A nanobody against a Microviridae nonstructural protein

A site that mixes exposed aliphatic side chains with charges of both signs poses a double problem: a binder must cover the nonpolar surface while finding partners for the polar groups it draws out of water. Such a site was presented by a nonstructural protein from unclassified Microviridae, possibly a single domain of it, and the binder was a nanobody. All structures and binding outcomes described here were computed, not measured.

Target sequence: MKHVVCAVRDSAMGAYMRPFFVPSTGMAVRSFSDEVNRKGEDNAIASHPEDYEIWHVADFDDVSGAFVSPDVGCVRLARAKDLVKEAL

Starting nanobody: QVQLVETGGGLVQPGGSLRLSCTASGFTVYLNVMTWYRQAPGKQRELVAVIDAREGSTNYTDSVRGRFTISRDNTKNMVYLQMNSLKPEDTAVYYCNVYLGDSWGQGTQVTVSS

Predicted complex (target, then binder):
Amino acid sequence: MKHVVCAVRDSAMGAYMRPFFVPSTGMAVRSFSDEVNRKGEDNAIASHPEDYEIWHVADFDDVSGAFVSPDVGCVRLARAKDLVKEAL
Amino acid sequence: QVQLVETGGGLVQPGGSLRLSCTASGFTVYLNVMTWYRQAPGKQRELVAVIDAREGSTNYTDSVRGRFTISRDNTKNMVYLQMNSLKPEDTAVYYCNVYLGDSWGQGTQVTVSS
């Protein structure tokens, strides 16, 4: 079985934050969108959406134990600035 | 119901060019990461090109970088693959899809031979 591995990228630093497993890339985008729009405390992503992106970086094969990158390299799924919801 | 219809394939000589088209329905191309895959006989389907949702940044496998260009027309809900400097190893059935999507069209055959 292959497990989706995603990471948030900080484009101001040019680096990926600690990767995480997620059931699907769609779930990664949904969770990231929720974090972008979460009000309150220390939330760098919500504060600087121009600097953060959600990426698919690998799949983990639980039979072989291998992490395998997408053939094109890491794939950007969304930018935080495109997921900010406007107040109505 | 997601539908993808690929067209524009054909027989071409090495060094030639083709432009593939993908008509998408059931979802909005602009809001999705769109891809082209190919499958040669006896091989697994492989990703060759990707275009990001909204911004439209592109990326490619090393085997096609500099020769293939993915693009889209958001008003027609279409995705394209411009293939230049074609080689015999580019011979395959080409498919468009949403990134990691599980609904597939029939594909379009590209054959590069003398």

Residues are numbered sequentially along each chain, not by an antibody convention. At the start, binder Val33 in CDR1 lay against target Leu77, and Tyr99 in CDR3 met target His56, Val75 and Leu77. From CDR2, Asp52, Glu55 and Ser57 converged on target Arg76. Binder Leu47, Val50, Asn59 and Thr61 surrounded target Val72. Each substitution below was made in the nanobody.

The first trial assessed V33Y/D52W/E55D, and the binder was predicted to underperform the starting design by a wide margin. No reliable pose emerged. Aromatic rings replaced the valine beside target Leu77 and the aspartate paired with Arg76, while the acid that had reached Arg76 and Arg79 was shortened. Crowding and lost charge pairing were both plausible causes.

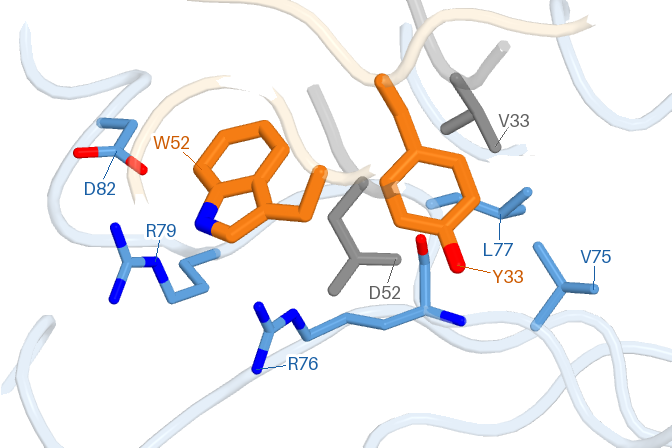
V33Y and D52W near target Arg76, Leu77 and Arg79, with old side chains gray, new ones orange and target residues blue. Throughout, dashed lines are the polar contacts of just the one model drawn; the text counts only contacts that most of the models share.

For V33A/S57N/Y99W, the computed change in binding was a large decrease, and the binder's placement became uncertain. Alanine offered target Leu77 less surface, asparagine altered a hydrogen-bonding partner of Arg76, and tryptophan replaced the tyrosine bonded to His56. Their effects could not be separated.

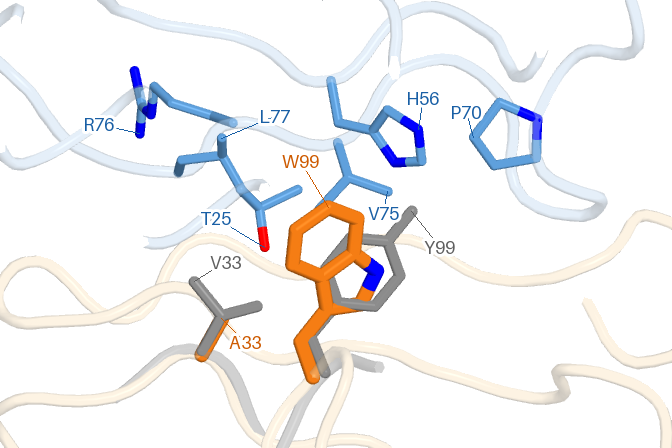
Y99W and V33A near target His56, Val75 and Leu77, with the variant laid onto the earlier pose.

When the binder took on D52N, its predicted engagement was severely impaired, leaving no dependable pose. Asparagine is nearly the same shape as aspartate but is neutral, so the result suggested that the salt bridge to target Arg76 was important.

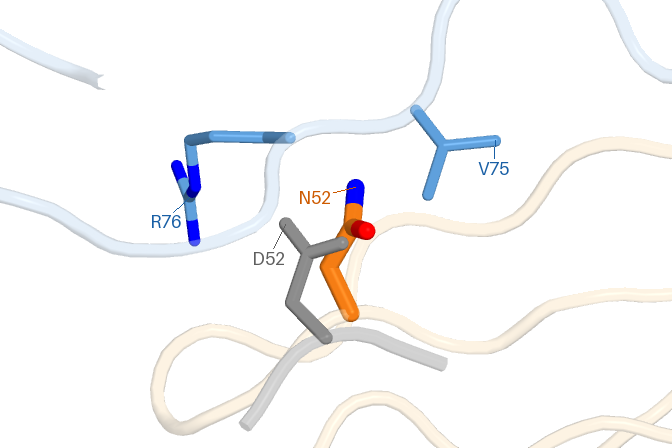
D52N beside target Val75 and Arg76.

The predicted verdict on R54T/E55D was much worse binding, with the complex poorly defined. Binder Arg54 had rested against target Asp82, and Glu55 had bridged Arg76 and Arg79. Both CDR2 replacements were shorter and may have fallen short of those partners.

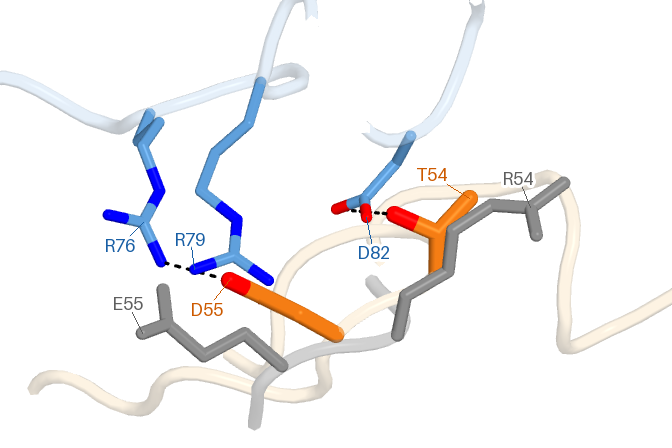
E55D and R54T near target Arg76, Arg79 and Asp82.

V33I/S57D improved predicted binding, and this design became the running best. Ile33 reached target Val75 as well as Leu77, and Asp57 replaced serine's hydrogen bond with salt bridges to Arg76 and Arg79. Binder Glu55 traded target Arg76 for Lys81, and binder Leu100 came against target Thr25. Fuller nonpolar contact or the new charge pairs could have accounted for the gain.

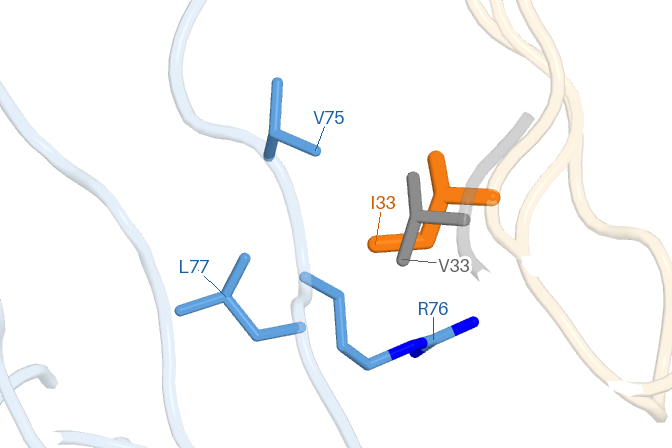
V33I beside target Val75, Arg76 and Leu77.

Next came R54E/D57Y/Y99A, with which modelled binding worsened sharply and no trustworthy pose remained. The set put an acid near target Asp82, removed the carboxylate paired with Arg76 and Arg79, and took away the ring covering Val75 and Leu77. Any of these might have been costly.

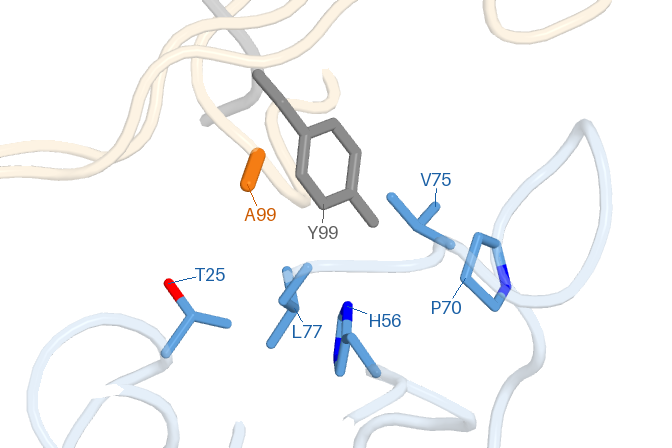
Y99A near target His56, Val75 and Leu77.

Assessed with I33P/D52E/L100N, the binder fell far below the running best in prediction and found no settled position. Proline can distort the backbone, here beside target Val75 and Leu77. Glutamate lengthened the acid facing Arg76, and asparagine put a short polar group where leucine had met Thr25. No single cause could be assigned.

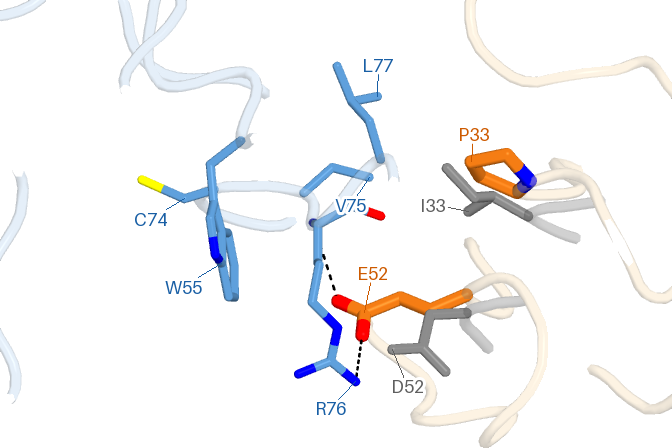
D52E and I33P near target Val75, Arg76 and Leu77.

L100G brought a steep decrease in computed binding, and the pose was no longer assured. Glycine removed the side chain that had touched target Thr25 and may also have loosened CDR3 next to binder Tyr99.

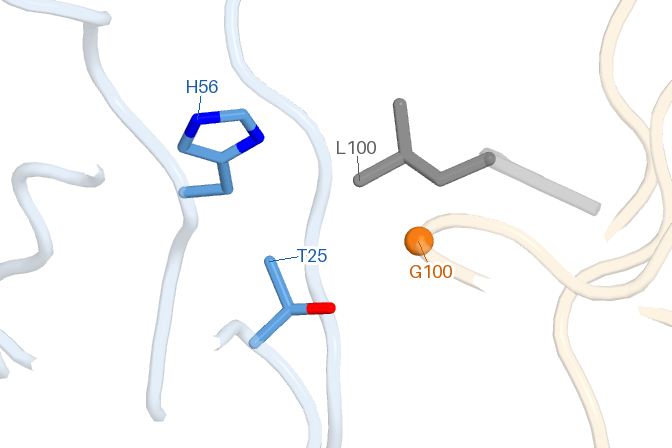
L100G near target Thr25 and His56.

With Y99K in the binder, engagement was expected to be greatly impaired, and no convincing complex formed. Tyrosine had combined a hydrogen bond to target His56 with a flat face against Val75 and Leu77. A flexible, charged lysine was probably a poor substitute on that largely nonpolar patch.

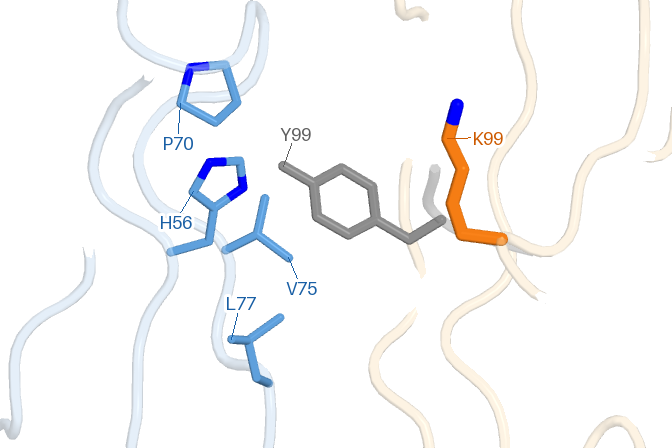
Y99K near target His56, Val75 and Leu77, with the variant laid onto the earlier pose.

For R54F, the computed verdict was worse binding. Phenylalanine still lay against target Asp82, as arginine had. Although no salt bridge had been modelled there, a positive side chain presumably made a better neighbor for the carboxylate than a nonpolar ring.

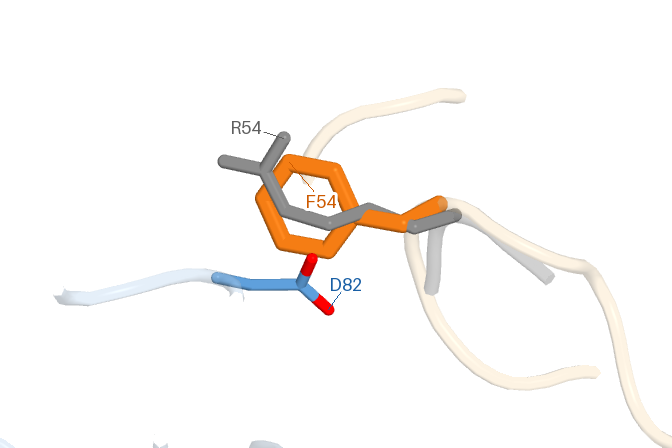
R54F beside target Asp82.

D57Q probably improved binding, according to the model, and was carried forward. Gln57 exchanged the salt bridges to target Arg76 and Arg79 for a hydrogen bond to Arg76, while binder Glu55 returned from Lys81 to Arg76. With Asp52 and Glu55 already serving these arginines, a neutral amide may have eased crowding among the binder's negative charges.

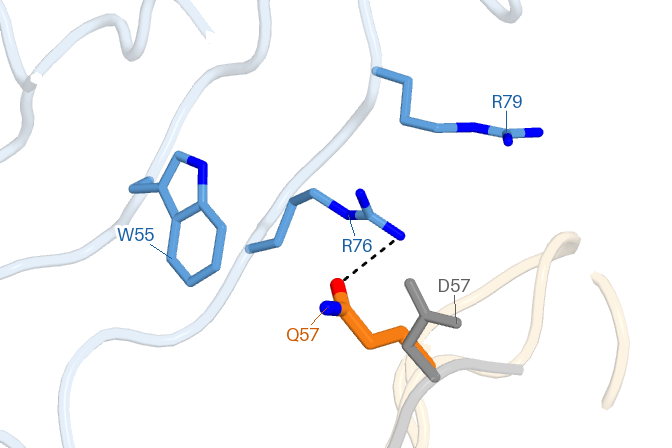
D57Q near target Trp55, Arg76 and Arg79.

The following trial concerned L100A, and predicted binding worsened greatly. Alanine only grazed target Thr25, where leucine had made firm contact. Together with the glycine result, this suggested that the position needed a side chain with enough reach.

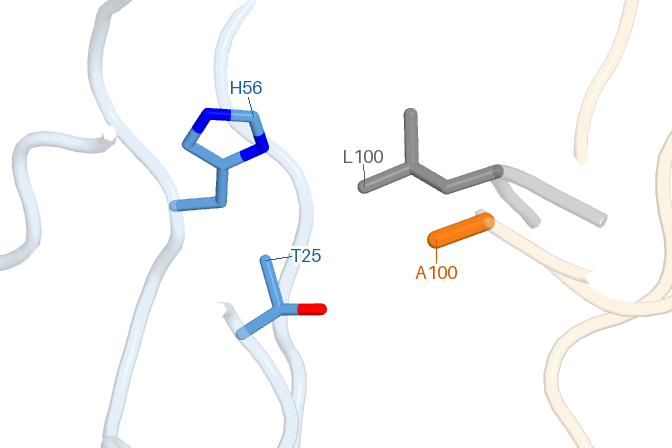
L100A near target Thr25 and His56.

Assessed with D52E/L100Q/G101D, the binder was predicted to outperform the running best, and it took that place. Glu52 kept the salt bridge to target Arg76 and also lay along that residue. Gln100 preserved the contact with Thr25, while Asp101 made no lasting contact with the target. Binder Glu55 moved from Arg76 to Lys81 and came near the like charge of target Asp82. The gain belonged to the set, but it showed that D52E, earlier part of an unfavorable combination, could be accommodated.

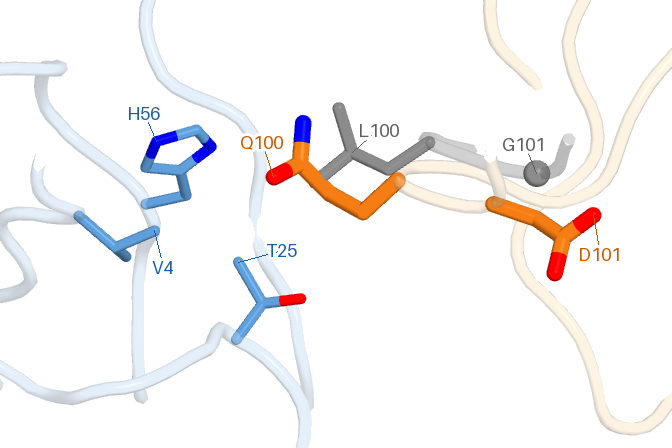
L100Q and G101D near target Val4, Thr25 and His56.

For V50W/E52D/R54T, the computed change was a large decrease. The binder shifted, with Trp50 still against target Val72. Asp52 retained the bridge to Arg76 but approached the like-charged Asp82, and Thr54 touched Asp82 and Leu83. Binder Leu31 and Ala53 gained contacts with target Val29, and Ala53 formed a backbone hydrogen bond with Leu77. These apparently did not repay the loss of binder Leu47's hydrogen bond to target Asp71 and of Glu55's bridges to Arg79 and Lys81.

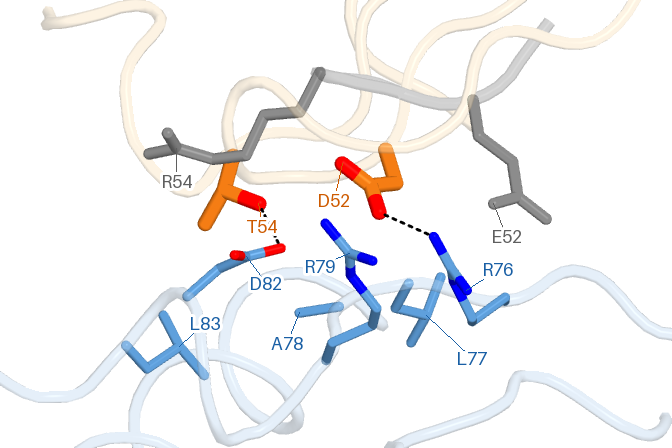
E52D and R54T near target Arg76, Asp82 and Leu83.

When the binder took on N59V/Y99Q, its expected engagement was badly impaired and its pose was left in doubt. Valine's side chain could not reproduce the hydrogen bond from Asn59 in CDR2 to the backbone of target Val72. Glutamine lacked the ring that had covered Val75 and Leu77. Either loss may have mattered.

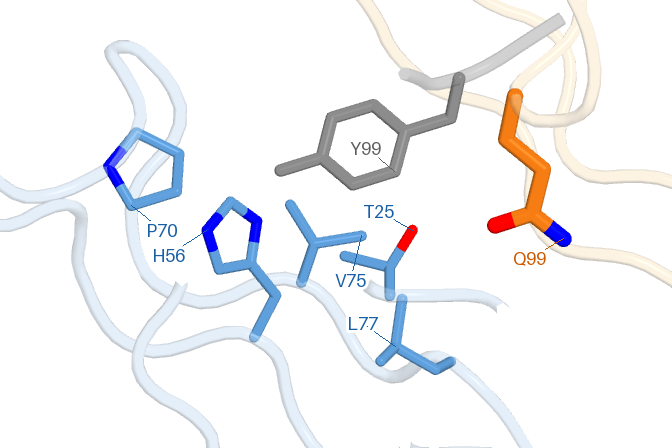
Y99Q near target His56, Val75 and Leu77, with the variant laid onto the earlier pose.

The predicted verdict on V50W alone was much worse binding. Tryptophan reached target Val75 as well as Val72, but the pose shifted. Binder Ala53 bonded to the backbone of target Leu77, Gln57 met Arg79, and Arg54 slid from Asp82 to Leu83, while the Leu47 bond to Asp71 and the Glu55 bridge to Arg79 were lost. The large ring seemed to displace the binder, which could also explain much of the earlier V50W result.

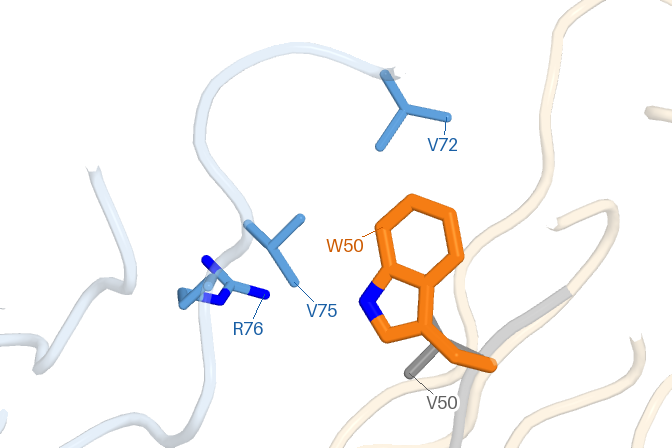
V50W near target Val72, Val75 and Arg76, with the old binder laid onto the new pose.

The best design overall carried V33I/D52E/S57Q/L100Q/G101D. It was predicted to bind far better than the start, with moderate confidence in the modelled interface.

Final nanobody: QVQLVETGGGLVQPGGSLRLSCTASGFTVYLNIMTWYRQAPGKQRELVAVIEAREGQTNYTDSVRGRFTISRDNTKNMVYLQMNSLKPEDTAVYYCNVYQDDSWGQGTQVTVSS

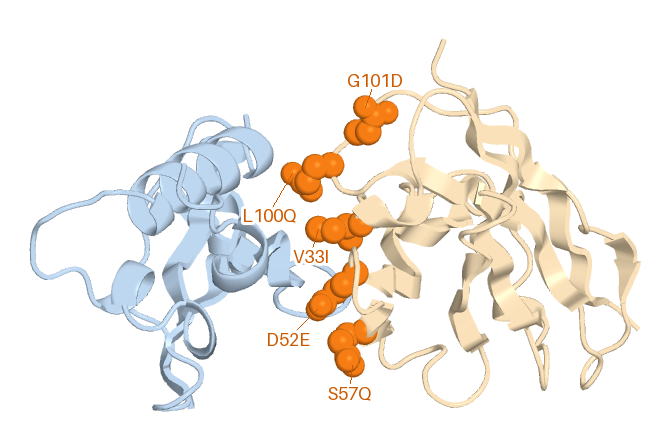
The final complex, with the target pale blue, the binder pale orange and side chains that differ from the start as orange spheres.

Against this target, the predictions favored an acid at binder position 52 for target Arg76, and the retention of Glu55 for Arg79 and Lys81 and of Arg54 beside Asp82. Neutral glutamine was preferred to a further acid at 57, although its hydrogen bond was not evident in the final model. Target Leu77 and its neighbors were best served by an aliphatic residue such as isoleucine at binder position 33 and by Tyr99, which also bonded to His56. Position 100 needed the reach of leucine or glutamine to meet target Thr25. Around target Val72, the favored designs kept a compact Val50 together with Leu47, Asn59 and Thr61. The changes to avoid, on these predictions, were neutralizing position 52, replacing Tyr99, trimming position 100 to alanine or glycine, and placing a bulky ring at 50 or 54.